The site on this target, a reductase C-terminal domain-containing protein from Mycobacteriales, mixes two kinds of chemistry. Its strands expose greasy side chains, while its loops carry many charged and polar groups. An antibody Fv must cover the former without burying the latter unpartnered. All structures and binding effects here come from computation, not experiment.

Target sequence: MPWFWSNQGDLRIQIVGVSDGHDDLVVRRSEDRITVLYYRDGVLIAADTVDNPRDHNAAKRALANGQTIDREAAADIEVPLKSLVRPV

Starting Fv: VH: EVKLVESGGGLVQPGGSRKLSCAASGFTIDDYMMAWVRQAPGKGPEWVAFIFPGINRKYYADTVTGRFTISRENAKNTLYLEMSSLRSEDTAMYYCARELQPFLFRGVLGYWGQGTSVTVSS VL: DVVMTQTPLSLPVSLGDQASISCRSSQSLLMSNGITNLHWYLQKPGQSPKLLIYKVSNRASGVPDRFSGSGSGTDFTLKISRVEAEDLGVYFCSQSSFFPGTFGGGTKLEIK

The predicted pose of the binder on its target:
């Protein structure tokens, strides 16, 4: 599974998948946390996070299992991504 | 179309302060990772600071930590670098730069301004 | 920090020559996702740097196909198949696989 990570000081950047070829994205942000979910043809292909290990882990698990995360519902930052994991 | 214009440089004495500005047009500054990169005469560029798209998380080079502050003002579409306790080794051309694509933070600096010069000299 | 070492420091050429510039990193730039964040910038005299090549071999918009990048791990090369006058300036490699991102010291491409 492709992965990039940096842990410099109190900053945690976590990346799963490869965003190249995406045709859509969702930004989830709250204060100093951000999640960017990358989609191609409605299917999750990558996720980038800053200081959001819960979103990162949900995306990582979905990608590892050949699953996706509901694109439209993911725009609501109050909904945990874990609950939005779907079969492709 | 994408344009970055730095200002605020000049001659400053050691221990002094400066605030640099970078006026951005052709894009929404909050959507991109923005950076300050400096280049001392005859040297390669050096990352000074960057700010993440959409949030107030920032990163500083060790050489400037505690002395410099990066910020943006979304209403004016402007990036800032506040510099204090300036030293002779801070003498450089200071560039404002933007990531290649929105909401990516890979450090691919696709667009650069023309720079503003800061000279720290007695 | 990842140290980026460029050779040569100066590369005198005649117009129309092929030019080759080397960049070596102090550690592998290959990430677990298979991406290598090695980039090249050109700084023409009196100008700011401009992105030339990103992720080893991808040309930025408007960059002529006489520019090509290659390499892997710690060893990278920028080639110019036929040097033109507009290609003169200082070339910098840069890595962004690790924080902080770092640049090489530059290679000056100049006419003999």
């Amino acid at each position: 599974m492709p992965w990039f990570w940096s842990n410099q000081g109190d900053l945690r950047i976590q990346i799963v998948g490869v965003s190249d070829g995406h045709d859509d994205l969702v930004v989830r942000r709250s204060e100093d946390r951000i999640t960017v979910l990358y989609y191609r043809d409605g299917v999750l292909i990558a996720a980038d996070t800053v200081d959001n290990p819960r979103d990162h882990n949900a995306a990582k698990r979905a990608l590892a299992n050949g699953q996706t995360i509901d694109r439209e519902a993911a725009a609501d930052i109050e909904v945990p991504l874990k609950s939005l994991v779907r079969p492709v | 179309e994408v344009k970055l214009v730095e200002s605020g440089g000049g001659l400053v004495q050691p221990g002094g302060s400066r605030k640099l500005s970078c006026a951005a047009s052709g894009f929404t500054i909050d959507d991109y990772m923005m950076a300050w990169v400096r280049q001392a005469p005859g040297k390669g560029p050096e990352w000074v600071a960057f700010i993440f798209p959409g949030i107030n998380r920032k990163y500083y080079a060790d050489t400037v930590t505690g002395r410099f502050t990066i910020s943006r003002e979304n209403a004016k579409n402007t990036l800032y670098l506040e510099m204090s306790s300036l030293r002779s080794e801070d003498t450089a051309m200071y560039y404002c730069a933007r990531e290649l694509q929105p909401f990516l933070f890979r450090g691919v600096l696709g667009y650069w301004g023309q720079g503003t010069s800061v000279t720290v000299s007695s | 920090d990842v140290v980026m070492t460029q050779t040569p420091l100066s590369l005198p050429v005649s117009l129309g020559d092929q030019a080759s510039i080397s960049c070596r990193s102090s550690q592998s730039l290959l990430m677990s996702n298979g991406i290598t964040n090695l980039h090249w910038y050109l700084q023409k005299p009196g100008q700011s740097p401009k992105l030339l090549i990103y992720k080893v071999s991808n040309r930025a918009s408007g960059v002529p196909d006489r520019f090509s990048g290659s390499g892997s791990g710690t060893d990278f090369t920028l080639k110019i198949s036929r040097v033109e006058a507009e290609d003169l300036g200082v070339y910098f490699c840069s890595q962004s696989s690790f924080f902080p991102g770092t640049f090489g010291g530059g290679t000056k491409l100049e006419i003999k």

Numbering runs sequentially along each chain. Antibody residues are marked VH or VL, and unmarked residues are the target's. Each mutant is made from, and compared with, the running best, initially the starting Fv.

## Mutant 1

Q: VH Gly54 hydrogen-bonds through its backbone to Arg29, VH Tyr59 hydrogen-bonds to Gln8, and VH Arg106 touches Ile15 and pairs with Asp48. Does mutating VH Gly54 to Pro, Tyr59 to Ser and Arg106 to Trp cost affinity?

A: Yes, a large loss is predicted, and no reliable pose emerges. Proline may distort the backbone facing Arg29, but the three effects cannot be separated.

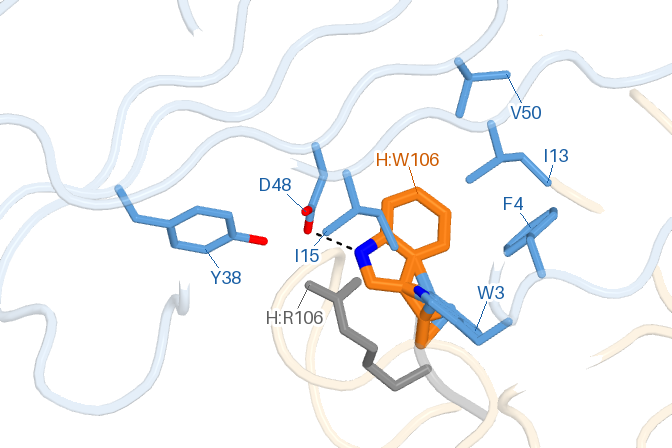
VH Arg106 to Trp near Ile15 and Asp48, with the old side chain gray, the new orange and target residues blue. Each close-up shows one of several predicted models, with close polar atoms joined by dashes; the text goes by what most predictions agree on, which may be fewer bonds.

## Mutant 2

Q: VH Phe105 rests on Ile13, Asp48 and Val50, VL Ser32 hydrogen-bonds to Trp3, and VL Ile35 touches Val18. Do VH Phe105 to Tyr, VL Ser32 to Asn and VL Ile35 to Thr strengthen or weaken binding?

A: They are predicted to weaken it greatly, leaving the pose uncertain. Two mutations bring hydroxyls to largely greasy contacts, where shedding water may be costly.

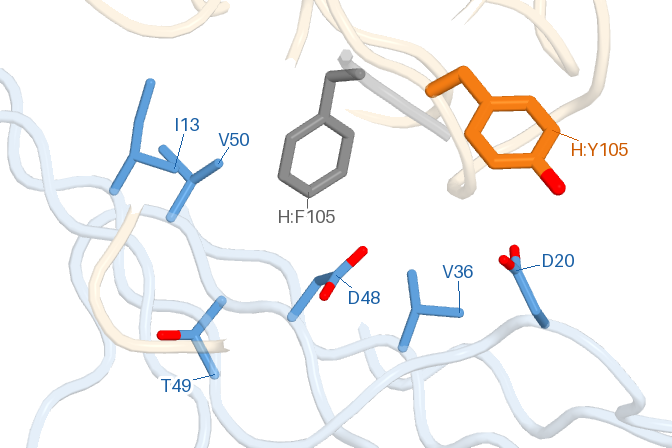
VH Phe105 to Tyr, laid onto the earlier pose, near Ile13, Asp48 and Val50.

## Mutant 3

Q: VH Gly54 meets Arg29, and VH Arg106 meets Ile15 and Asp48. Which way, if any, would VH Gly54 to Glu with Arg106 to Trp move binding?

A: Downward, by prediction. VH Glu54 forms a salt bridge with Arg29, but VH Asp30 loses its own, so one merely replaces another. VH Trp106 hydrogen-bonds to Asp48, while VH Phe105 slips off Ile13 and Asp48, perhaps crowded by the larger ring.

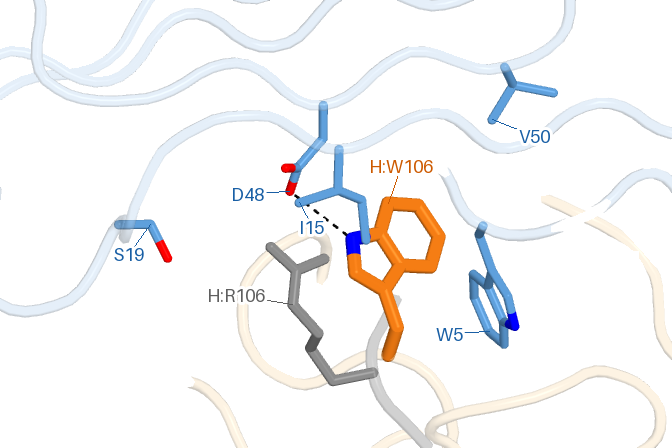
VH Arg106 to Trp near Ile15, Asp48 and Val50.

## Mutant 4

Q: VH Arg57 touches Leu11 and Asp32, hydrogen-bonds to the Asp10 backbone and pairs with Asp51. VL Phe99 contacts Ser6, Gln8 and Ile13. What is expected from VH Arg57 to Ile with VL Phe99 to Thr?

A: Binding is expected to diminish. VH Ile57 keeps only Leu11, and VL Thr99 shifts to Phe4 and Trp5. Leaving the acidic patch without its positive partner probably contributes.

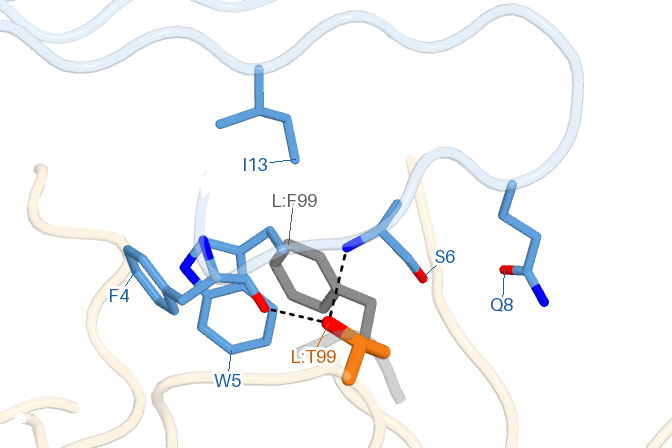
VL Phe99 to Thr near Phe4, Trp5, Ser6 and Gln8.

## Mutant 5

Q: VL Asn33 lies against Pro2. Does the VL Asn33 to Ser mutant lose affinity?

A: Yes, predicted affinity falls. The serine only grazes Gly17 and Val18, and VL Phe99 loses Ile13. Serine may be too short to hold this edge.

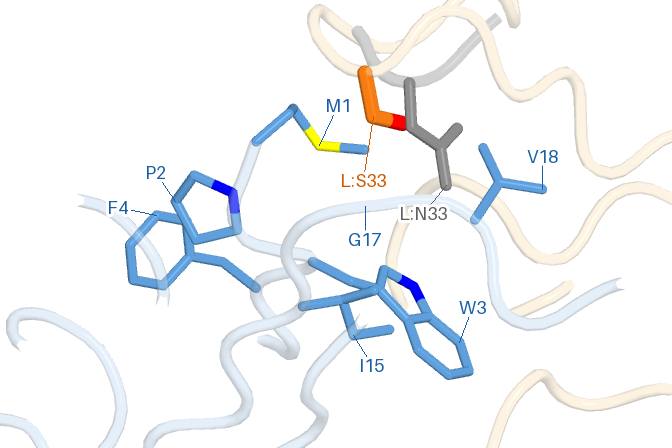
VL Asn33 to Ser near Pro2, Gly17 and Val18.

## Mutant 6

Q: VH Arg57 reaches Asp10, Leu11, Asp32 and Asp51. Does VH Arg57 to Asn alone strengthen or weaken binding?

A: It is predicted to weaken it sharply, with no dependable pose. Asparagine can hydrogen-bond, but probably lacks the reach and charge that these aspartates call for.

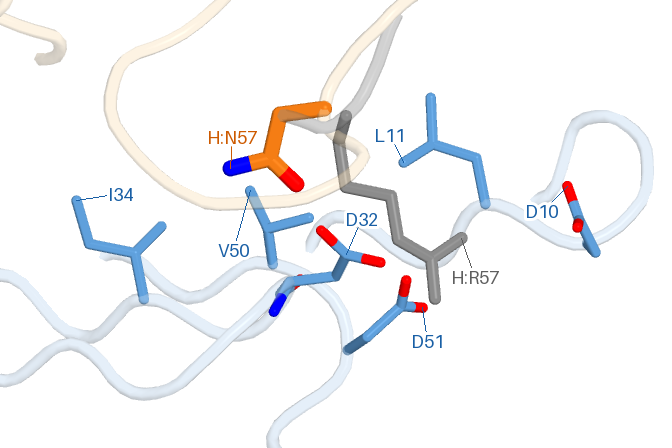
VH Arg57 to Asn, laid onto the earlier pose, near Asp10, Asp32 and Asp51.

## Mutant 7

Q: VH Arg106 contacts Ile15 and Asp48, VL Met31 touches Phe4, and VL Asn33 touches Pro2. Where would VH Arg106 to Asn, VL Met31 to Leu and VL Asn33 to Met take binding?

A: Modelled binding goes down. VL Met33 finds Val16, but neither VH Asn106 nor VL Leu31 makes lasting contact. The lost packing plausibly outweighs the gain.

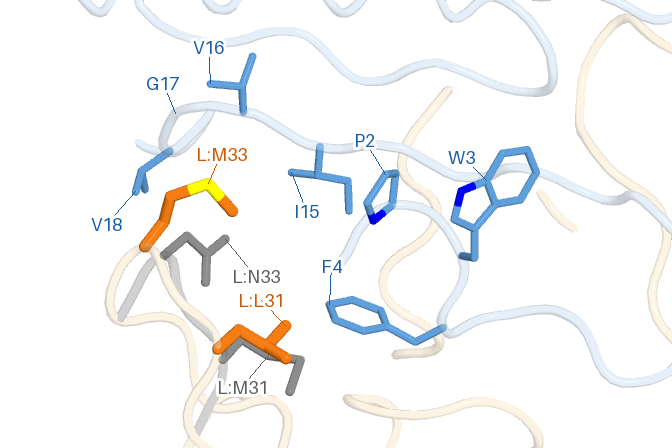
VL Asn33 to Met and VL Met31 to Leu near Pro2, Phe4 and Val16.

## Mutant 8

Q: VH Ile55 nestles against Asp32, Arg33, Ile34 and Val50, and VL Asn33 against Pro2. What should VH Ile55 to His with VL Asn33 to His do?

A: Binding is expected to diminish greatly, and the pose is unresolved. A flat, polar ring may fit poorly against Ile34 and Val50, though either histidine could be responsible.

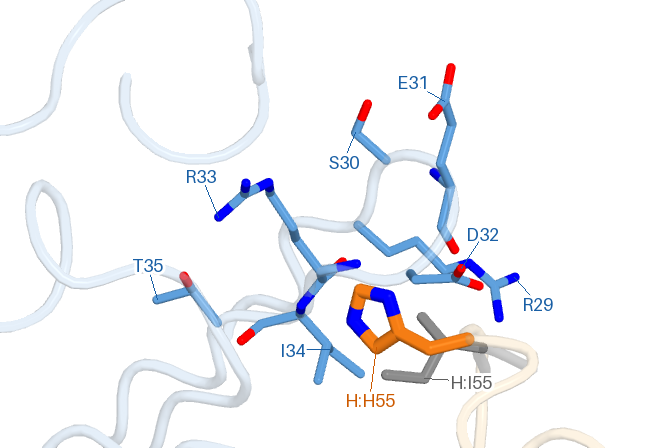
VH Ile55 to His, laid onto the earlier pose, near Asp32, Arg33 and Ile34.

## Mutant 9

Q: VH Phe52 sits on Leu11, Ile13 and Val50. Does VH Phe52 to Trp cost affinity?

A: Yes, the predicted loss is large, with no trustworthy pose. Tryptophan is still hydrophobic, so its bulk is the likelier problem.

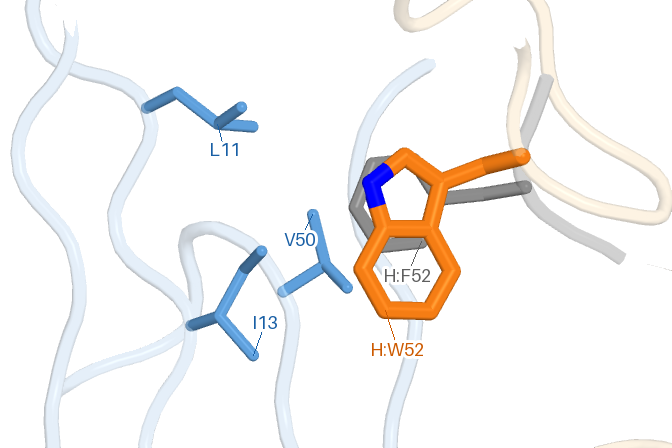
VH Phe52 to Trp near Leu11, Ile13 and Val50.

## Mutant 10

Q: VH Ile55 covers Asp32 through Ile34 and Val50, VH Leu104 touches Tyr38, and VH Phe105 meets Ile13, Asp48 and Val50. Do VH Ile55 to Arg, Leu104 to Ala and Phe105 to Leu strengthen or weaken binding?

A: They are predicted to weaken it severely, and no pose is convincing. A charge against Ile34 and Val50 is one suspect, although no mutation is isolated.

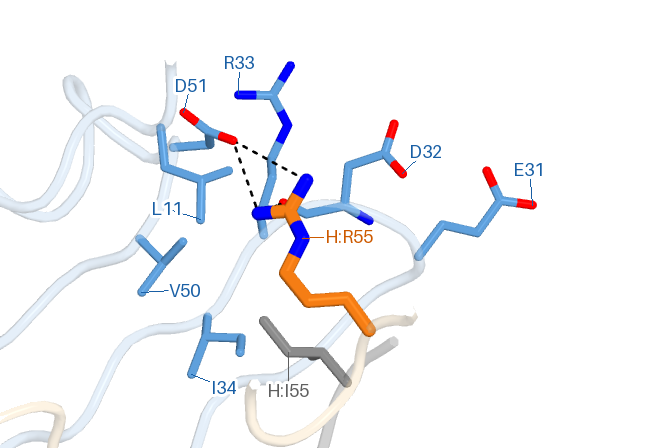
VH Ile55 to Arg near Asp32, Ile34 and Val50.

## Mutant 11

Q: VH Phe52 and VH Phe105 share Ile13 and Val50, and VH Tyr59 hydrogen-bonds to Gln8. Which way would VH Phe52 to Ile, Tyr59 to Ser and Phe105 to Leu move binding?

A: Upward, by prediction, and all three enter the running best. VH Ile52 touches Val50, VH Leu105 touches Ile13, and VH Ser59 only brushes the target. VH Phe50 gains Leu11, and VL Met31 gains Trp3. Smaller side chains may let the surfaces settle together, but the credit cannot be divided.

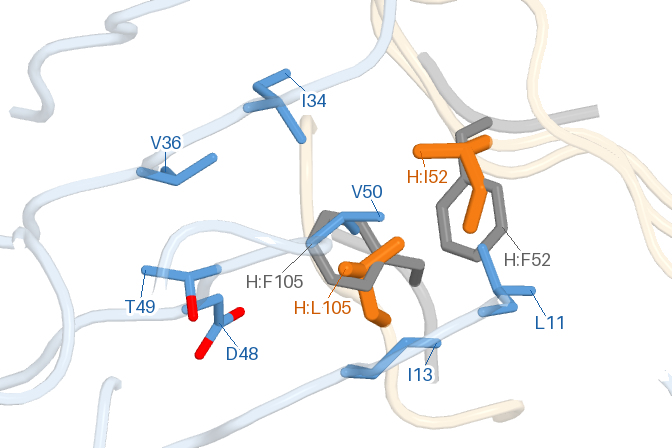
VH Phe105 to Leu and VH Phe52 to Ile near Leu11, Ile13 and Val50.

## Mutant 12

Q: VH Glu99 has no lasting target contact, and VL Phe99 now rests on Ser6. What is expected from VH Glu99 to Gly with VL Phe99 to Leu?

A: Binding is expected to improve, and both are carried forward. VL Leu99 reaches Phe4, a natural hydrophobic partner. VH Leu105 gains Asp48 and VL Asn33 gains Val18, though VH Tyr60 loses a backbone hydrogen bond to Gln8. VH Gly99 makes no steady contact, so any effect it has is presumably indirect.

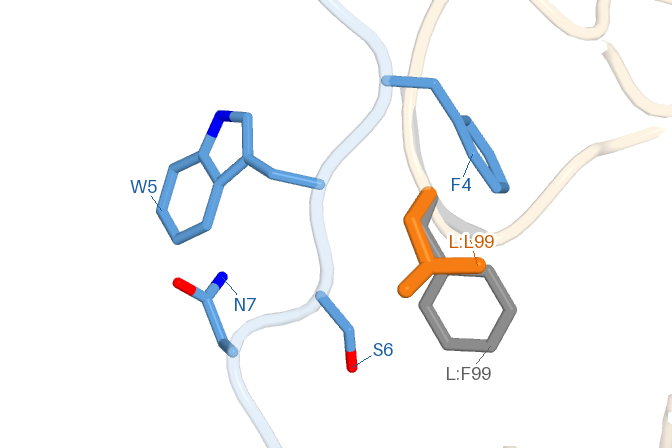
VL Phe99 to Leu near Phe4 and Ser6.

## Mutant 13

Q: VH Arg57 engages Leu11, Asp32 and Asp51, and VL Leu99 touches Phe4. Do VH Arg57 to Ser and VL Leu99 to Met cost affinity?

A: Yes, affinity is predicted to drop. VL Met99 keeps Phe4, but VH Ser57 hardly reaches the target. The missing salt bridge is the likelier cause, consistent with the other replacements there.

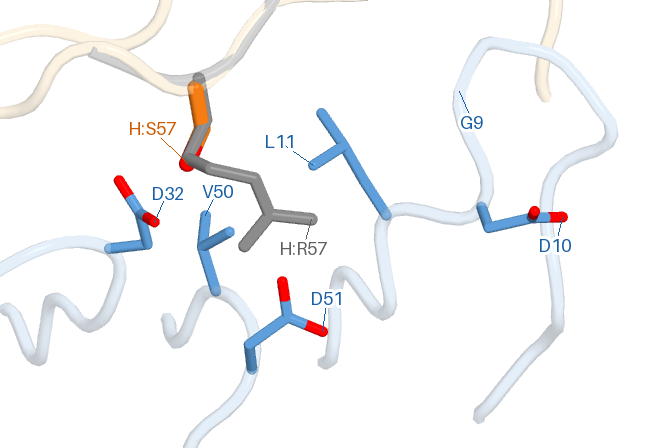
VH Arg57 to Ser near Leu11, Asp32 and Asp51.

## Mutant 14

Q: VL Ser32 now just skims Pro2, and VL Ile35 lies on Val18. Do VL Ser32 to Ala and Ile35 to Trp strengthen or weaken binding?

A: They are predicted to weaken it. VL Ala32 touches Phe4, VL Trp35 spans Val18 and Asp20, and VL Asn33 loses Val18. These contacts do not clearly explain the decline.

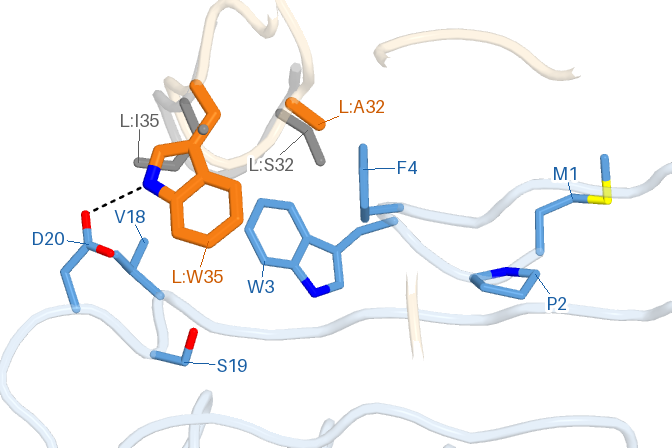
VL Ile35 to Trp and VL Ser32 to Ala near Phe4, Val18 and Asp20.

## Mutant 15

Q: VH Phe50 contacts Phe4 and Leu11, VH Ile52 contacts Leu11 and Val50, and VH Leu105 contacts Ile13 and Asp48. Where would VH Phe50 to Tyr, Ile52 to Lys and Leu105 to Asp take binding?

A: Steeply downward in the prediction, with no credible pose. Burying charges on the greasy patch is probably costly, and Asp48 may repel the new aspartate.

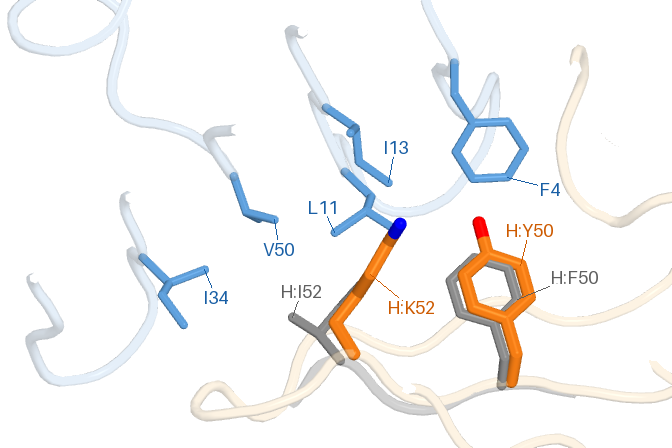
VH Ile52 to Lys and VH Phe50 to Tyr, laid onto the earlier pose, near Phe4, Leu11 and Val50.

## Mutant 16

Q: VH Arg106 still touches Ile15 and forms a salt bridge with Asp48. What is the expected effect of VH Arg106 to Phe?

A: It is expected to enhance binding, and joins the running best. The ring meets Phe4, and VH Leu105 gains Ile34, while VH Leu104 loses Tyr38. Aromatic packing apparently outweighs the salt bridge. Asparagine and tryptophan, tried in combinations on the starting Fv, made no such contact with Phe4 in their modelled poses.

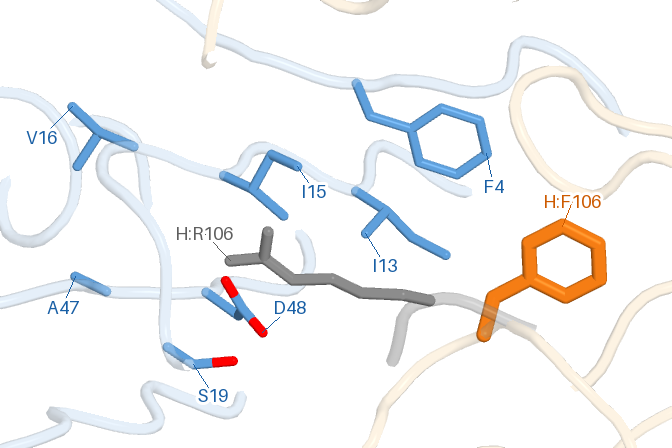
VH Arg106 to Phe near Phe4, Ile15 and Asp48.

## What the target wants

The best design overall combines mutants 11, 12 and 16. It has a confidently modelled interface and is predicted to bind far better than the start.

Final Fv: VH: EVKLVESGGGLVQPGGSRKLSCAASGFTIDDYMMAWVRQAPGKGPEWVAFIIPGINRKSYADTVTGRFTISRENAKNTLYLEMSSLRSEDTAMYYCARGLQPFLLFGVLGYWGQGTSVTVSS VL: DVVMTQTPLSLPVSLGDQASISCRSSQSLLMSNGITNLHWYLQKPGQSPKLLIYKVSNRASGVPDRFSGSGSGTDFTLKISRVEAEDLGVYFCSQSSFLPGTFGGGTKLEIK

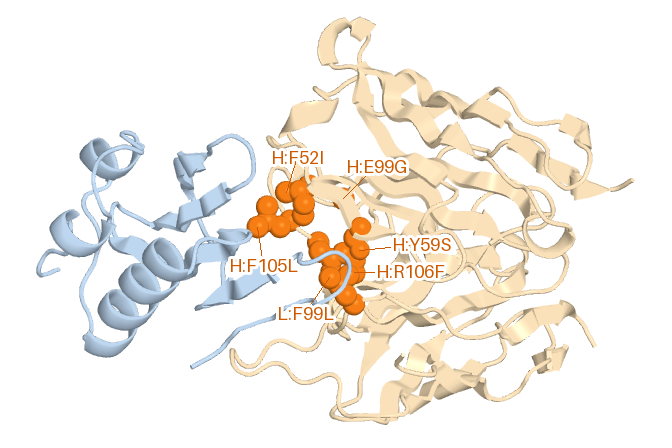
The final complex, with the target pale blue, the binder pale orange and side chains that differ from the start as orange spheres.

The predictions favor moderately sized aliphatic side chains at VH 52, 55 and 105, covering Leu11, Ile13, Ile34 and Val50. Beside them, VH Phe50 meets Leu11, and the unvaried VH Phe103 covers Val27, Ile34 and Val36. Phe4 is best served by a hydrophobic cluster of VH Phe106, VL Leu99 and VL Met31.

Among polar contacts, they favor keeping the long, positive VH Arg57 against Asp51, and VL Asn33 beside Gly17 and Val18. VH Asp30 and Gly54 hold Arg29, and VL Lys55 pairs with Asp20, whereas the salt bridge to Asp48 appears dispensable. They disfavor tryptophan at VH 52, shorter neutral residues at VH 57 and, judging from combined mutations, polar or charged groups on the greasy center.